# Recognition of a Campylobacter leucine-rich repeat protein by a nanobody

The target is a BspA family leucine-rich repeat surface protein from Campylobacter sp., or possibly one domain of it.

Target sequence: MDTSAITDMSNLFLRAKRTNFSGIESWDTSNVITMEGMFARCTRFNIPIRCWNVNSIENMESMFNGAKIFNQSLDKWRPVNLKN

Starting nanobody, numbered sequentially along the chain: QVQLQESGGGLVQAGGSLRLSCAASGSTYPLELVGWYRQAPGKQRELVAVIFDENTTYADSVKGRFTISRDNAKNTVYLQMDSLRPEDTAVYYCNADLDDGSGEEYWGQGTQVTVSS

Structure prediction before any mutation:
């Protein structure tokens, strides 16, 4: 899925129970402004999203709230515009 | 064997409305992550709306005019397009996966939308 036209991914996967999100690691997130709650309550989510470009993101509030098994490195993330 | 089929395209005057449908055949699993794309002649395909379960998002160019929705009983996703403009003229494609754990992605063959001035 080519996501380059999307700026608002808030709650997109809220409460998703699937284990296979393959392909989302390659999404173009460079224009995304908010990921608020995007993976909230995703109890089986553990996809490597380390390489996402998060430079435009202003809001990540509750992005992983309740994502019980999420254990991926975010060490490359540079959310320089982050406000929440 | 899983196949997506779009319908509901056609010719409409500016300011008019159309509703596109996307349905799956060849599986009993629900459509889950569904995107509507459009491609105008000579342009790159662009994503205009996404639905996952009950959660939606839109490209800025269509926000407030287009509404994506789903009917779980019919395993069908809709794109309601209101206040249509000539620049909305394109072939519209449905792209989806199923709630079957595979992560496999399917494309429809497209439906033409033409908006005359």
């Amino acid at each position: 899925m080519d996501t380059s036209a999307i700026t608002d991914m808030s709650n997109l996967f809220l409460r998703a129970k699937r284990t296979n999100f393959s392909g989302i690691e390659s999404w173009d997130t460079s224009n995304v402004i908010t990921m608020e709650g995007m993976f909230a309550r995703c109890t089986r989510f553990n996809i490597p999203i380390r390489c996402w470009n998060v430079n435009s993101i202003e809001n990540m509030e509750s992005m992983f709230n309740g994502a019980k098994i999420f254990n991926q490195s975010l060490d490359k993330w540079r959310p320089v515009n982050l406000k929440n | 064997q899983v196949q997506l089929q779009e319908s509901g395209g056609g010719l409409v005057q500016a300011g008019g409305s159309l509703r596109l449908s996307c349905a799956a055949s060849g599986s009993t699993y629900p459509l889950e992550l569904v995107g509507w794309y459009r491609q105008a002649p000579g342009k790159q395909r662009e994503l205009v709306a996404v639905i996952f379960d009950e959660n939606t998002t839109y490209a800025d160019s269509v926000k407030g005019r287009f509404t994506i929705s789903r009917d779980n009983a019919k395993n069908t996703v809709y794109l309601q397009m209101d206040s249509l403009r000539p620049e909305d003229t394109a072939v519209y494609y449905c792209n989806a996966d199923l709630d079957d754990g595979s992560g496999e992605e399917y494309w429809g063959q497209g439906t033409q939308v033409t908006v005359s001035s």

All structures and outcomes described here are model predictions, and none has been tested by experiment.

## CDR2 and CDR1 beside the target's N-terminal loop

The first candidate carries Thr57→Asn, and the predicted verdict is an impaired binder. In the starting design, this CDR2 threonine rests against the target's Ile6 and hydrogen-bonds to the backbone of its Asp8. Asparagine lacks threonine's methyl group, which may cost nonpolar contact, but the modelled complex is too uncertain to tell.

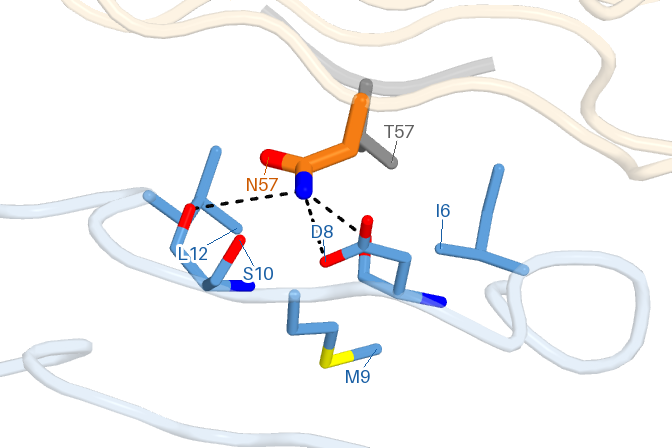
Thr57→Asn near the target's Ile6, Asp8 and Leu12, with the old side chain gray, the new one orange and target residues blue. Dashes in these pictures mark polar contacts in a single prediction; some don't hold up in repeat predictions, and the text doesn't count them.

For binding to the target, Leu33→Arg/Tyr58→Leu/Ala59→Met is predicted to be detrimental. Leu33 of CDR1 lies against the target's Met1 and Phe13, while positions 58 and 59 only graze the region of its Ile6. No reliable pose emerges. A charge probably suits the nonpolar site at 33 poorly, though the changes cannot be judged separately.

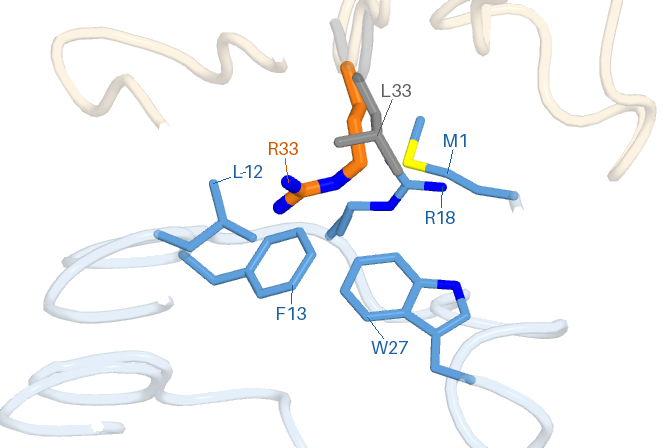
Leu33→Arg, laid onto the earlier pose, with the target's Met1, Phe13 and Trp27.

## CDR3 and the position of the nanobody

Carrying Gly103→Arg, the binder is predicted to bind far more strongly than the starting design, and this candidate becomes the current lead. The CDR3 glycine brushes the target's Arg18, Asn20 and Ser22, and arginine only brushes the latter two, so contacts do not explain the gain. Replacing a flexible glycine may steady the loop.

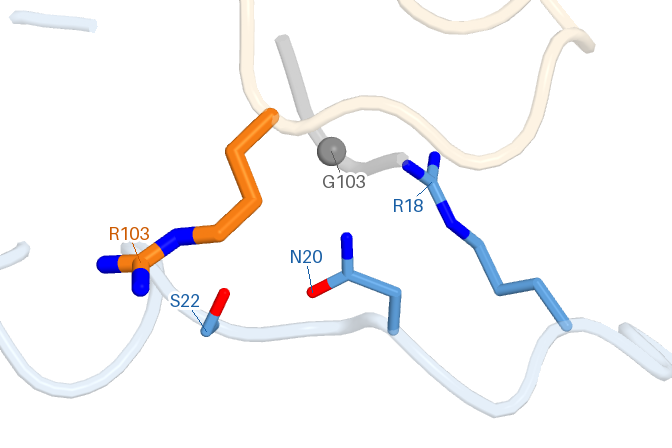
Gly103→Arg beside the target's Arg18, Asn20 and Ser22.

The call for Pro30→Ser/Thr57→Asn/Asp97→Glu is that predicted binding is sharply down, and the nanobody adopts a different pose. Asp97 forms a salt bridge with the target's Arg18, whereas Glu97 pairs with its Arg44. Asn57 sits against the target's Ile69 and hydrogen-bonds to the backbone of its Lys68 and Phe70. Position 30 makes no lasting contact either way. These new bonds replace the original site instead of reinforcing it.

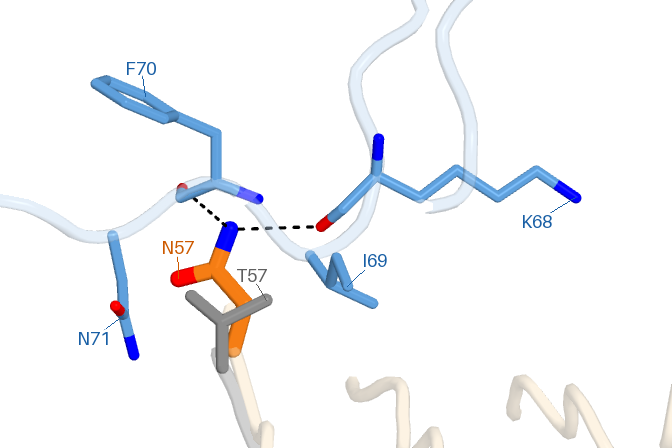
Thr57→Asn near the target's Lys68, Ile69 and Phe70, with the old binder laid onto the new pose.

## Around the target's Phe13 and Arg18

The next candidate carries Leu33→Met/Tyr58→Ile/Ala59→Trp and is predicted to underperform the current lead by a wide margin. In the lead, Leu33 nestles among the target's Met1, Phe13 and Trp27. Methionine keeps the position nonpolar but is more flexible, and tryptophan adds much bulk at the periphery. With no dependable pose, the cause remains open.

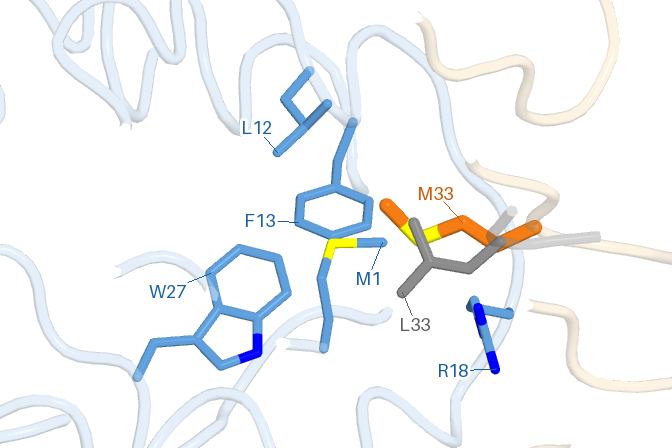
Leu33→Met among the target's Met1, Phe13 and Trp27.

For Phe52→Tyr, the predicted verdict is a severely impaired binder. The CDR2 phenylalanine lies against the target's Phe13, Ala16 and Arg18, and the variant cannot be placed with confidence. An added hydroxyl needs room and a hydrogen-bond partner, and this version of the interface may not supply them.

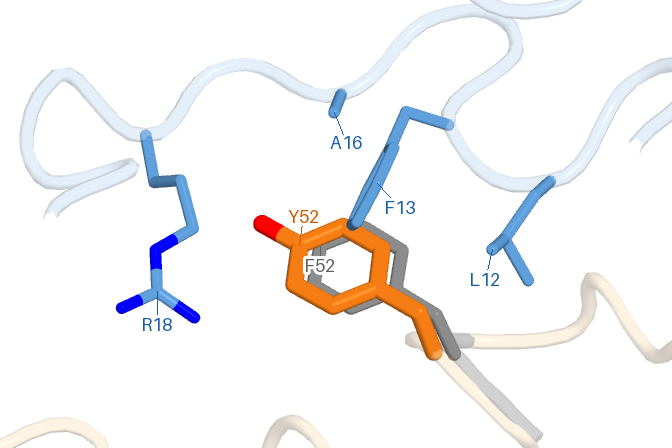
Phe52→Tyr beside the target's Phe13, Ala16 and Arg18.

Glu32→Asn is predicted to be strongly detrimental to binding. Glu32 of CDR1 leans on the target's Arg18 and forms a salt bridge with it. The shorter, neutral asparagine cannot pair charges, and its modelled complex is uncertain. In this setting, nothing appears to compensate for the lost bridge.

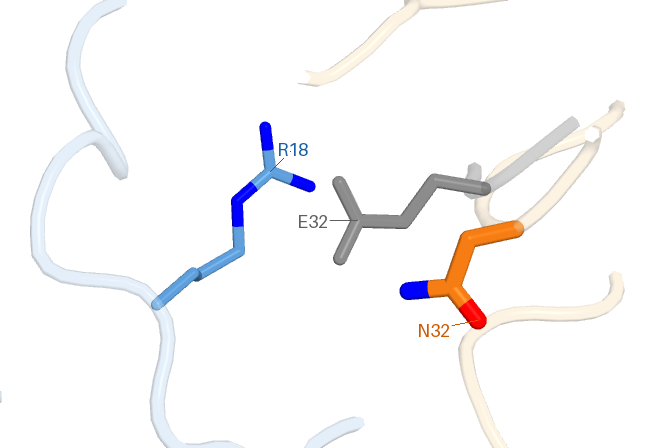
Glu32→Asn, laid onto the earlier pose, beside the target's Arg18.

## Position 57 and the CDR3 loop

Carrying Thr57→Ala/Arg103→Gly/Glu105→Asp, the binder is expected to bind more weakly than the current lead. Ala57 touches the target's Leu12 but gives up threonine's contacts with its Ile6 and Asp8. The backbone of Gly103 hydrogen-bonds to the target's Ser22, and Asp105 loses glutamate's light contact with its Met1. The binder's Leu33 and Val50 also leave that methionine, despite new contacts elsewhere. Undoing the favorable arginine plausibly contributes to the decline.

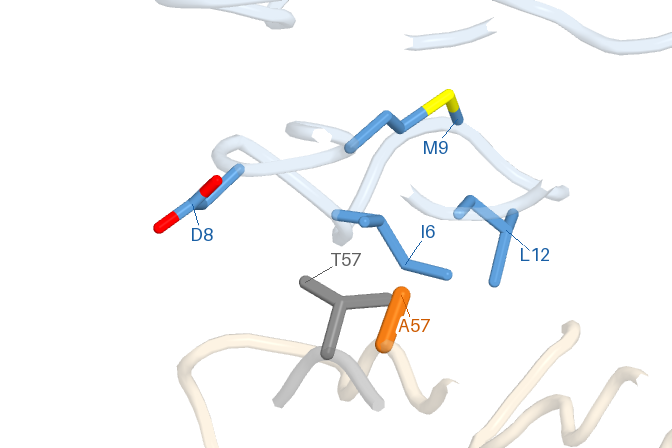
Thr57→Ala near the target's Ile6, Asp8 and Leu12.

With Thr57→Asn/Asp97→Gln/Ser102→Leu, predicted binding is down. Asn57 hydrogen-bonds to the backbone of the target's Asp8 and Ser10 and touches its Met9 and Leu12, but leaves its Ile6. The backbone of Leu102 bonds to the target's Asn20, which serine only skimmed. Neutral Gln97 forfeits the salt bridge to the target's Arg18, so the added bonds may not repay the losses at 57 and 97.

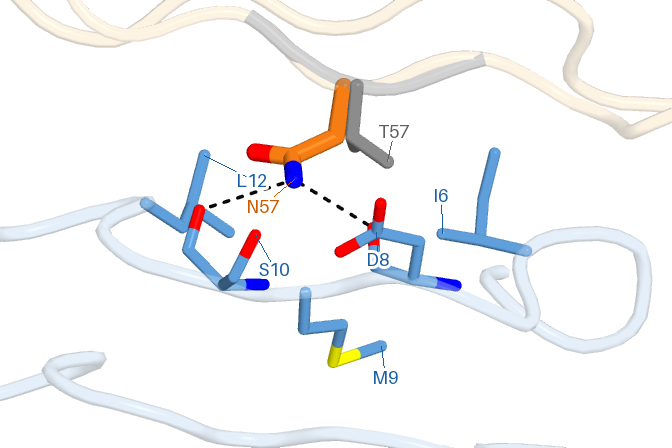
Thr57→Asn among the target's Ile6, Asp8, Met9, Ser10 and Leu12.

A candidate with Asp97→Ile alone is predicted to underperform the current lead. Isoleucine rests against the target's Ser22 instead of pairing with its Arg18, and the binder's Leu33 loses touch with the target's Phe13. Since the candidates with glutamate and glutamine also lose that bridge, a short acid seems the best fit here.

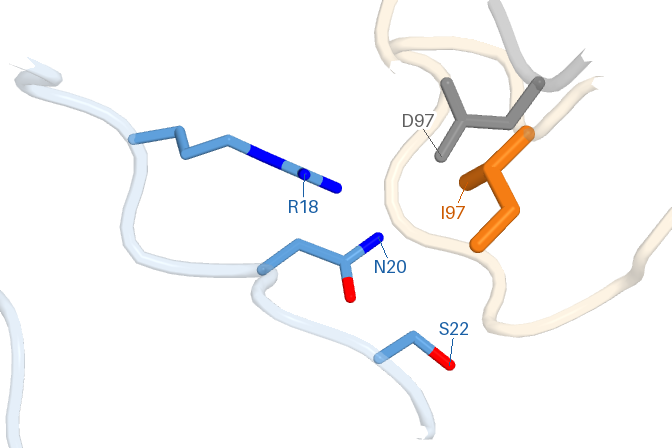
Asp97→Ile near the target's Arg18, Asn20 and Ser22.

Thr57→Asn returns on its own, now alongside Arg103, and the predicted verdict is an impaired binder. Asparagine keeps the hydrogen bond to the backbone of the target's Asp8, adds one at its Ser10 and touches its Met9, but again abandons its Ile6. This suggests that nonpolar contact with that isoleucine is worth more than an extra hydrogen bond.

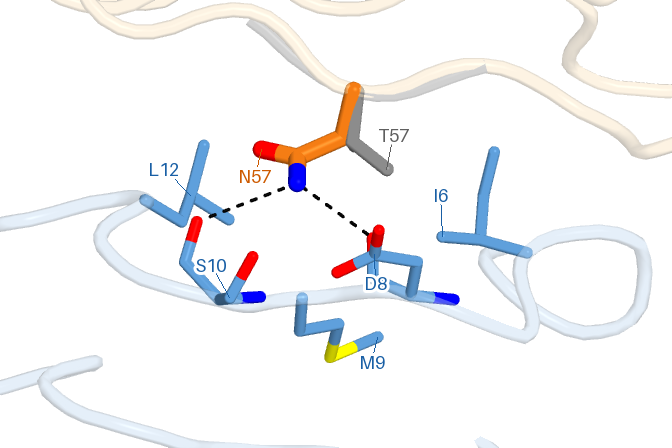
Thr57→Asn beside the target's Ile6, Asp8, Met9 and Ser10.

## Both flanks of the target's Met1 and Phe13

For binding to the target, Glu32→Asn/Asp53→Glu/Thr57→Leu is predicted to be beneficial, and all three changes pass into the current lead. Leu57 trades threonine's hydrogen bond for a nonpolar patch made of the target's Ile6, Met9 and Leu12. Asp53 has no stable contact, but the longer Glu53 lies along the target's Ala16 and Arg18 and hydrogen-bonds to the backbone of its Lys17 and Arg18. Asn32 replaces the salt bridge with hydrogen bonds to the target's Arg18 and the backbone of its Asn20.

No change can be credited individually. However, Glu32→Asn alone is strongly unfavorable in the earlier prediction, so its companions evidently offset the loss or alter its surroundings, perhaps through the hold of Glu53 on the same target loop.

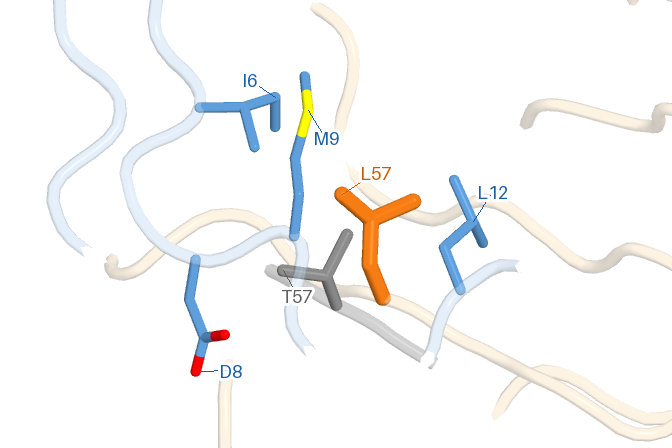
Thr57→Leu with the target's Ile6, Asp8, Met9 and Leu12.

Carrying Glu105→Asp, the binder is predicted to bind far more weakly than the current lead. The shorter acid loses only a glancing contact with the target's Met1, too little to explain so large a drop. In the starting design, Glu105 hydrogen-bonds to that residue's backbone, so its reach may matter.

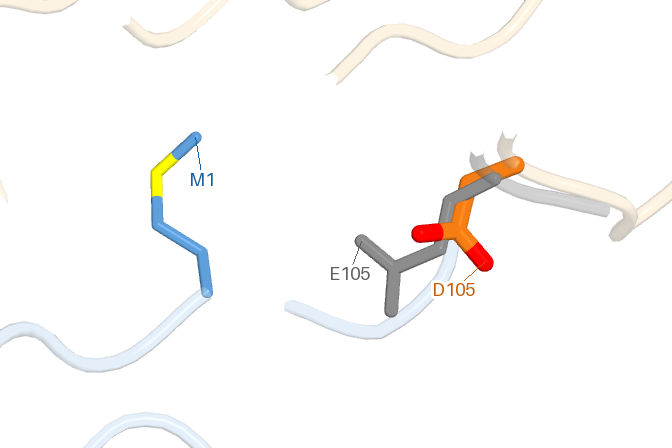
Glu105→Asp beside the target's Met1.

The call for Glu53→Arg/Asn55→Trp/Asn95→Trp is a steep fall in predicted binding, with no trustworthy pose. Arg53 reverses a charge next to the target's Lys17 and Arg18. Trp55 removes a small amide that hydrogen-bonds to the backbone of the target's Asn11, Leu12 and Leu14, and Trp95 adds bulk near its Met1. Repulsion, lost bonds and crowding could each contribute.

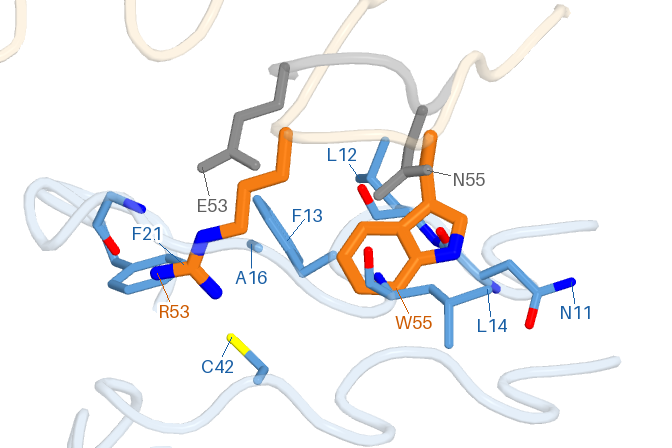
Asn55→Trp and Glu53→Arg, laid onto the earlier pose, near the target's Asn11, Leu12, Leu14 and Arg18.

The candidate with Leu33→Phe is predicted to underperform the current lead greatly. Leucine touches the target's Met1 and Trp27. The ring keeps Trp27 and reaches the target's Phe13, Phe21 and Ile24, but leaves Met1, while the binder's Ser102 loses its backbone bond to the target's Asn20. The site appears to select for leucine's shape, beyond nonpolar character alone.

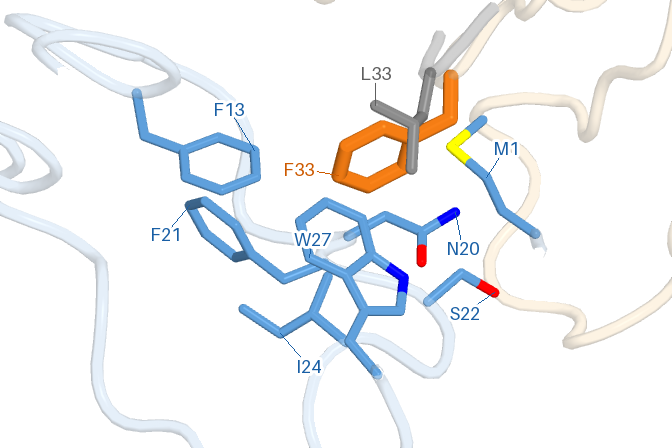
Leu33→Phe among the target's Met1, Phe13, Phe21, Ile24 and Trp27.

## The target's loop from Ala16 to Glu25

Phe52→Tyr is tried again, now with Asn32, Glu53 and Leu57 in place, and the predicted verdict is an improved binder that becomes the current lead. The ring keeps its contacts with the target's Phe13, Ala16 and Phe21, leaves its Arg18, and gains a hydrogen bond to the backbone of its Asn20. The binder's Asn32 and Leu33 also engage the target's Ser22, although Ser102 loses its bond to Asn20 of the target. The intervening changes probably position the ring so that its hydroxyl finds a partner, which would explain the opposite outcomes of the same change.

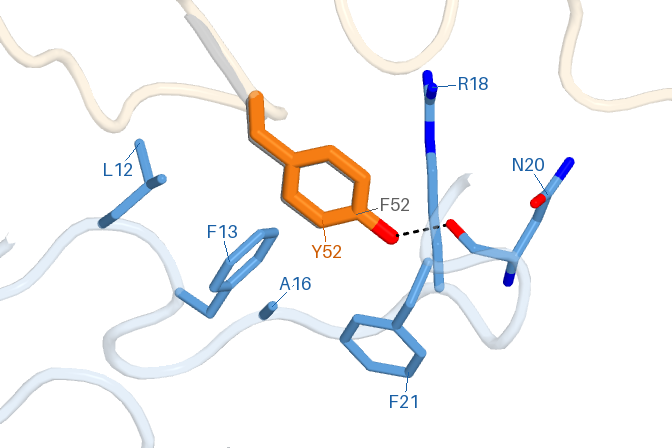
Phe52→Tyr with the target's Phe13, Ala16, Asn20 and Phe21.

Asn32→Leu/Glu53→Asp/Arg103→Gly is predicted to be detrimental to binding. Leu32 still touches the target's Arg18 and Asn20 but cannot make asparagine's side-chain hydrogen bonds. Asp53 gains a salt bridge to the target's Arg18 yet loses glutamate's hold on the backbone there. Gly103 gives up the salt bridge that Arg103 now makes with the target's Glu25. The new charge pair seems a poor exchange for this network, though the losses cannot be apportioned.

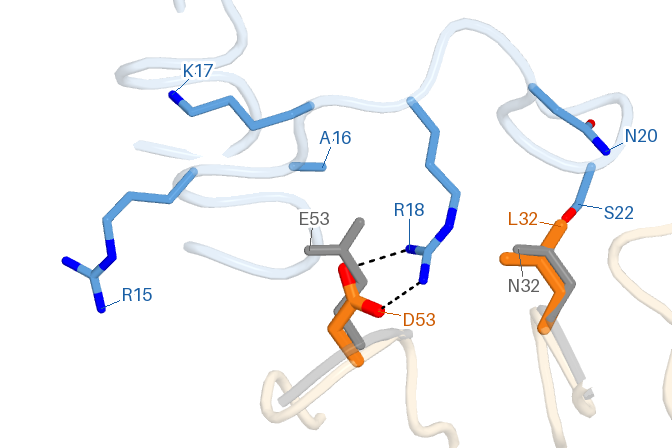
Asn32→Leu and Glu53→Asp near the target's Lys17, Arg18, Asn20 and Ser22.

Carrying Arg103→Glu, the binder is predicted to bind about as strongly as the current lead, which is retained. The salt bridge with the target's Glu25 gives way to a close approach of like charges. In return, Glu103 rests against the target's Ser22 and hydrogen-bonds to the backbone of its Gly23, and the binder's Ser102 regains its bond to the target's Asn20. Having a side chain here may matter more than its charge.

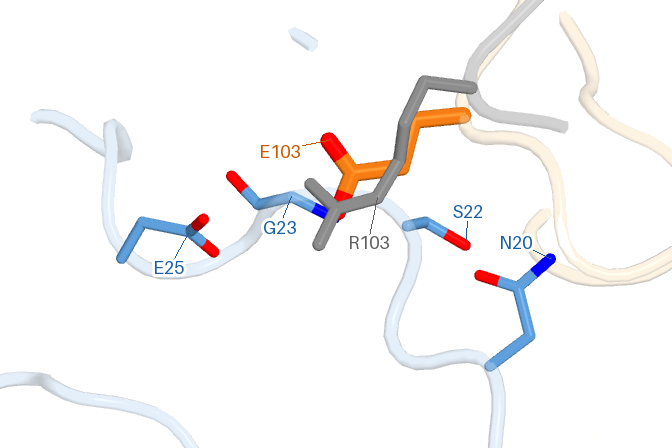
Arg103→Glu near the target's Ser22, Gly23 and Glu25.

## What the target favors

The best design overall carries Glu32→Asn/Phe52→Tyr/Asp53→Glu/Thr57→Leu/Gly103→Arg. It is predicted to bind far better than the starting nanobody, with a confidently modelled interface.

Final sequence: QVQLQESGGGLVQAGGSLRLSCAASGSTYPLNLVGWYRQAPGKQRELVAVIYEENTLYADSVKGRFTISRDNAKNTVYLQMDSLRPEDTAVYYCNADLDDGSREEYWGQGTQVTVSS

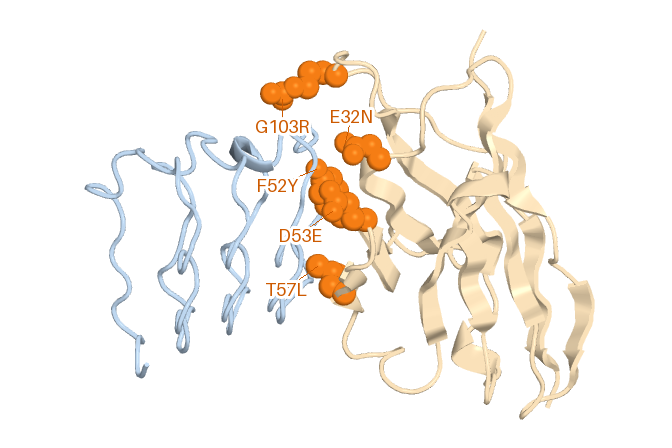
The final complex, with the target pale blue, the binder pale orange and side chains that differ from the start as orange spheres.

The predictions favor nonpolar side chains of the right shape on the target's N-terminal region. The binder's Leu33, Leu47 and Val50 gather around the target's Met1, and Leu57 covers its Ile6, Met9 and Leu12. An aromatic ring at binder position 52 meets the target's Phe13, with tyrosine preferred only once Asn32, Glu53 and Leu57 are present.

Around this core, the predictions favor polar groups that reach the target's backbone: the binder's Asn55 at Leu12 and Leu14, Glu53 at Lys17 and Arg18, and Asn32 at Asn20. The binder's Asp99 pairs with the target's Arg18, and Asp97 ends up hydrogen-bonded to its Ser22. Framework residues Tyr37, Asp60 and Lys63, never varied, engage the target's Asp2, Thr7 and Asp8, respectively. Binder position 103 does well with arginine or glutamate.

The predictions argue against phenylalanine at binder position 33, asparagine at 57, isoleucine at 97, glycine at 103 and aspartate at 105, and against Asn32 without its companion changes. Combinations that place a positive charge at 33 or 53, or tryptophan at 55, 59 or 95, also fare poorly, although those changes are never isolated.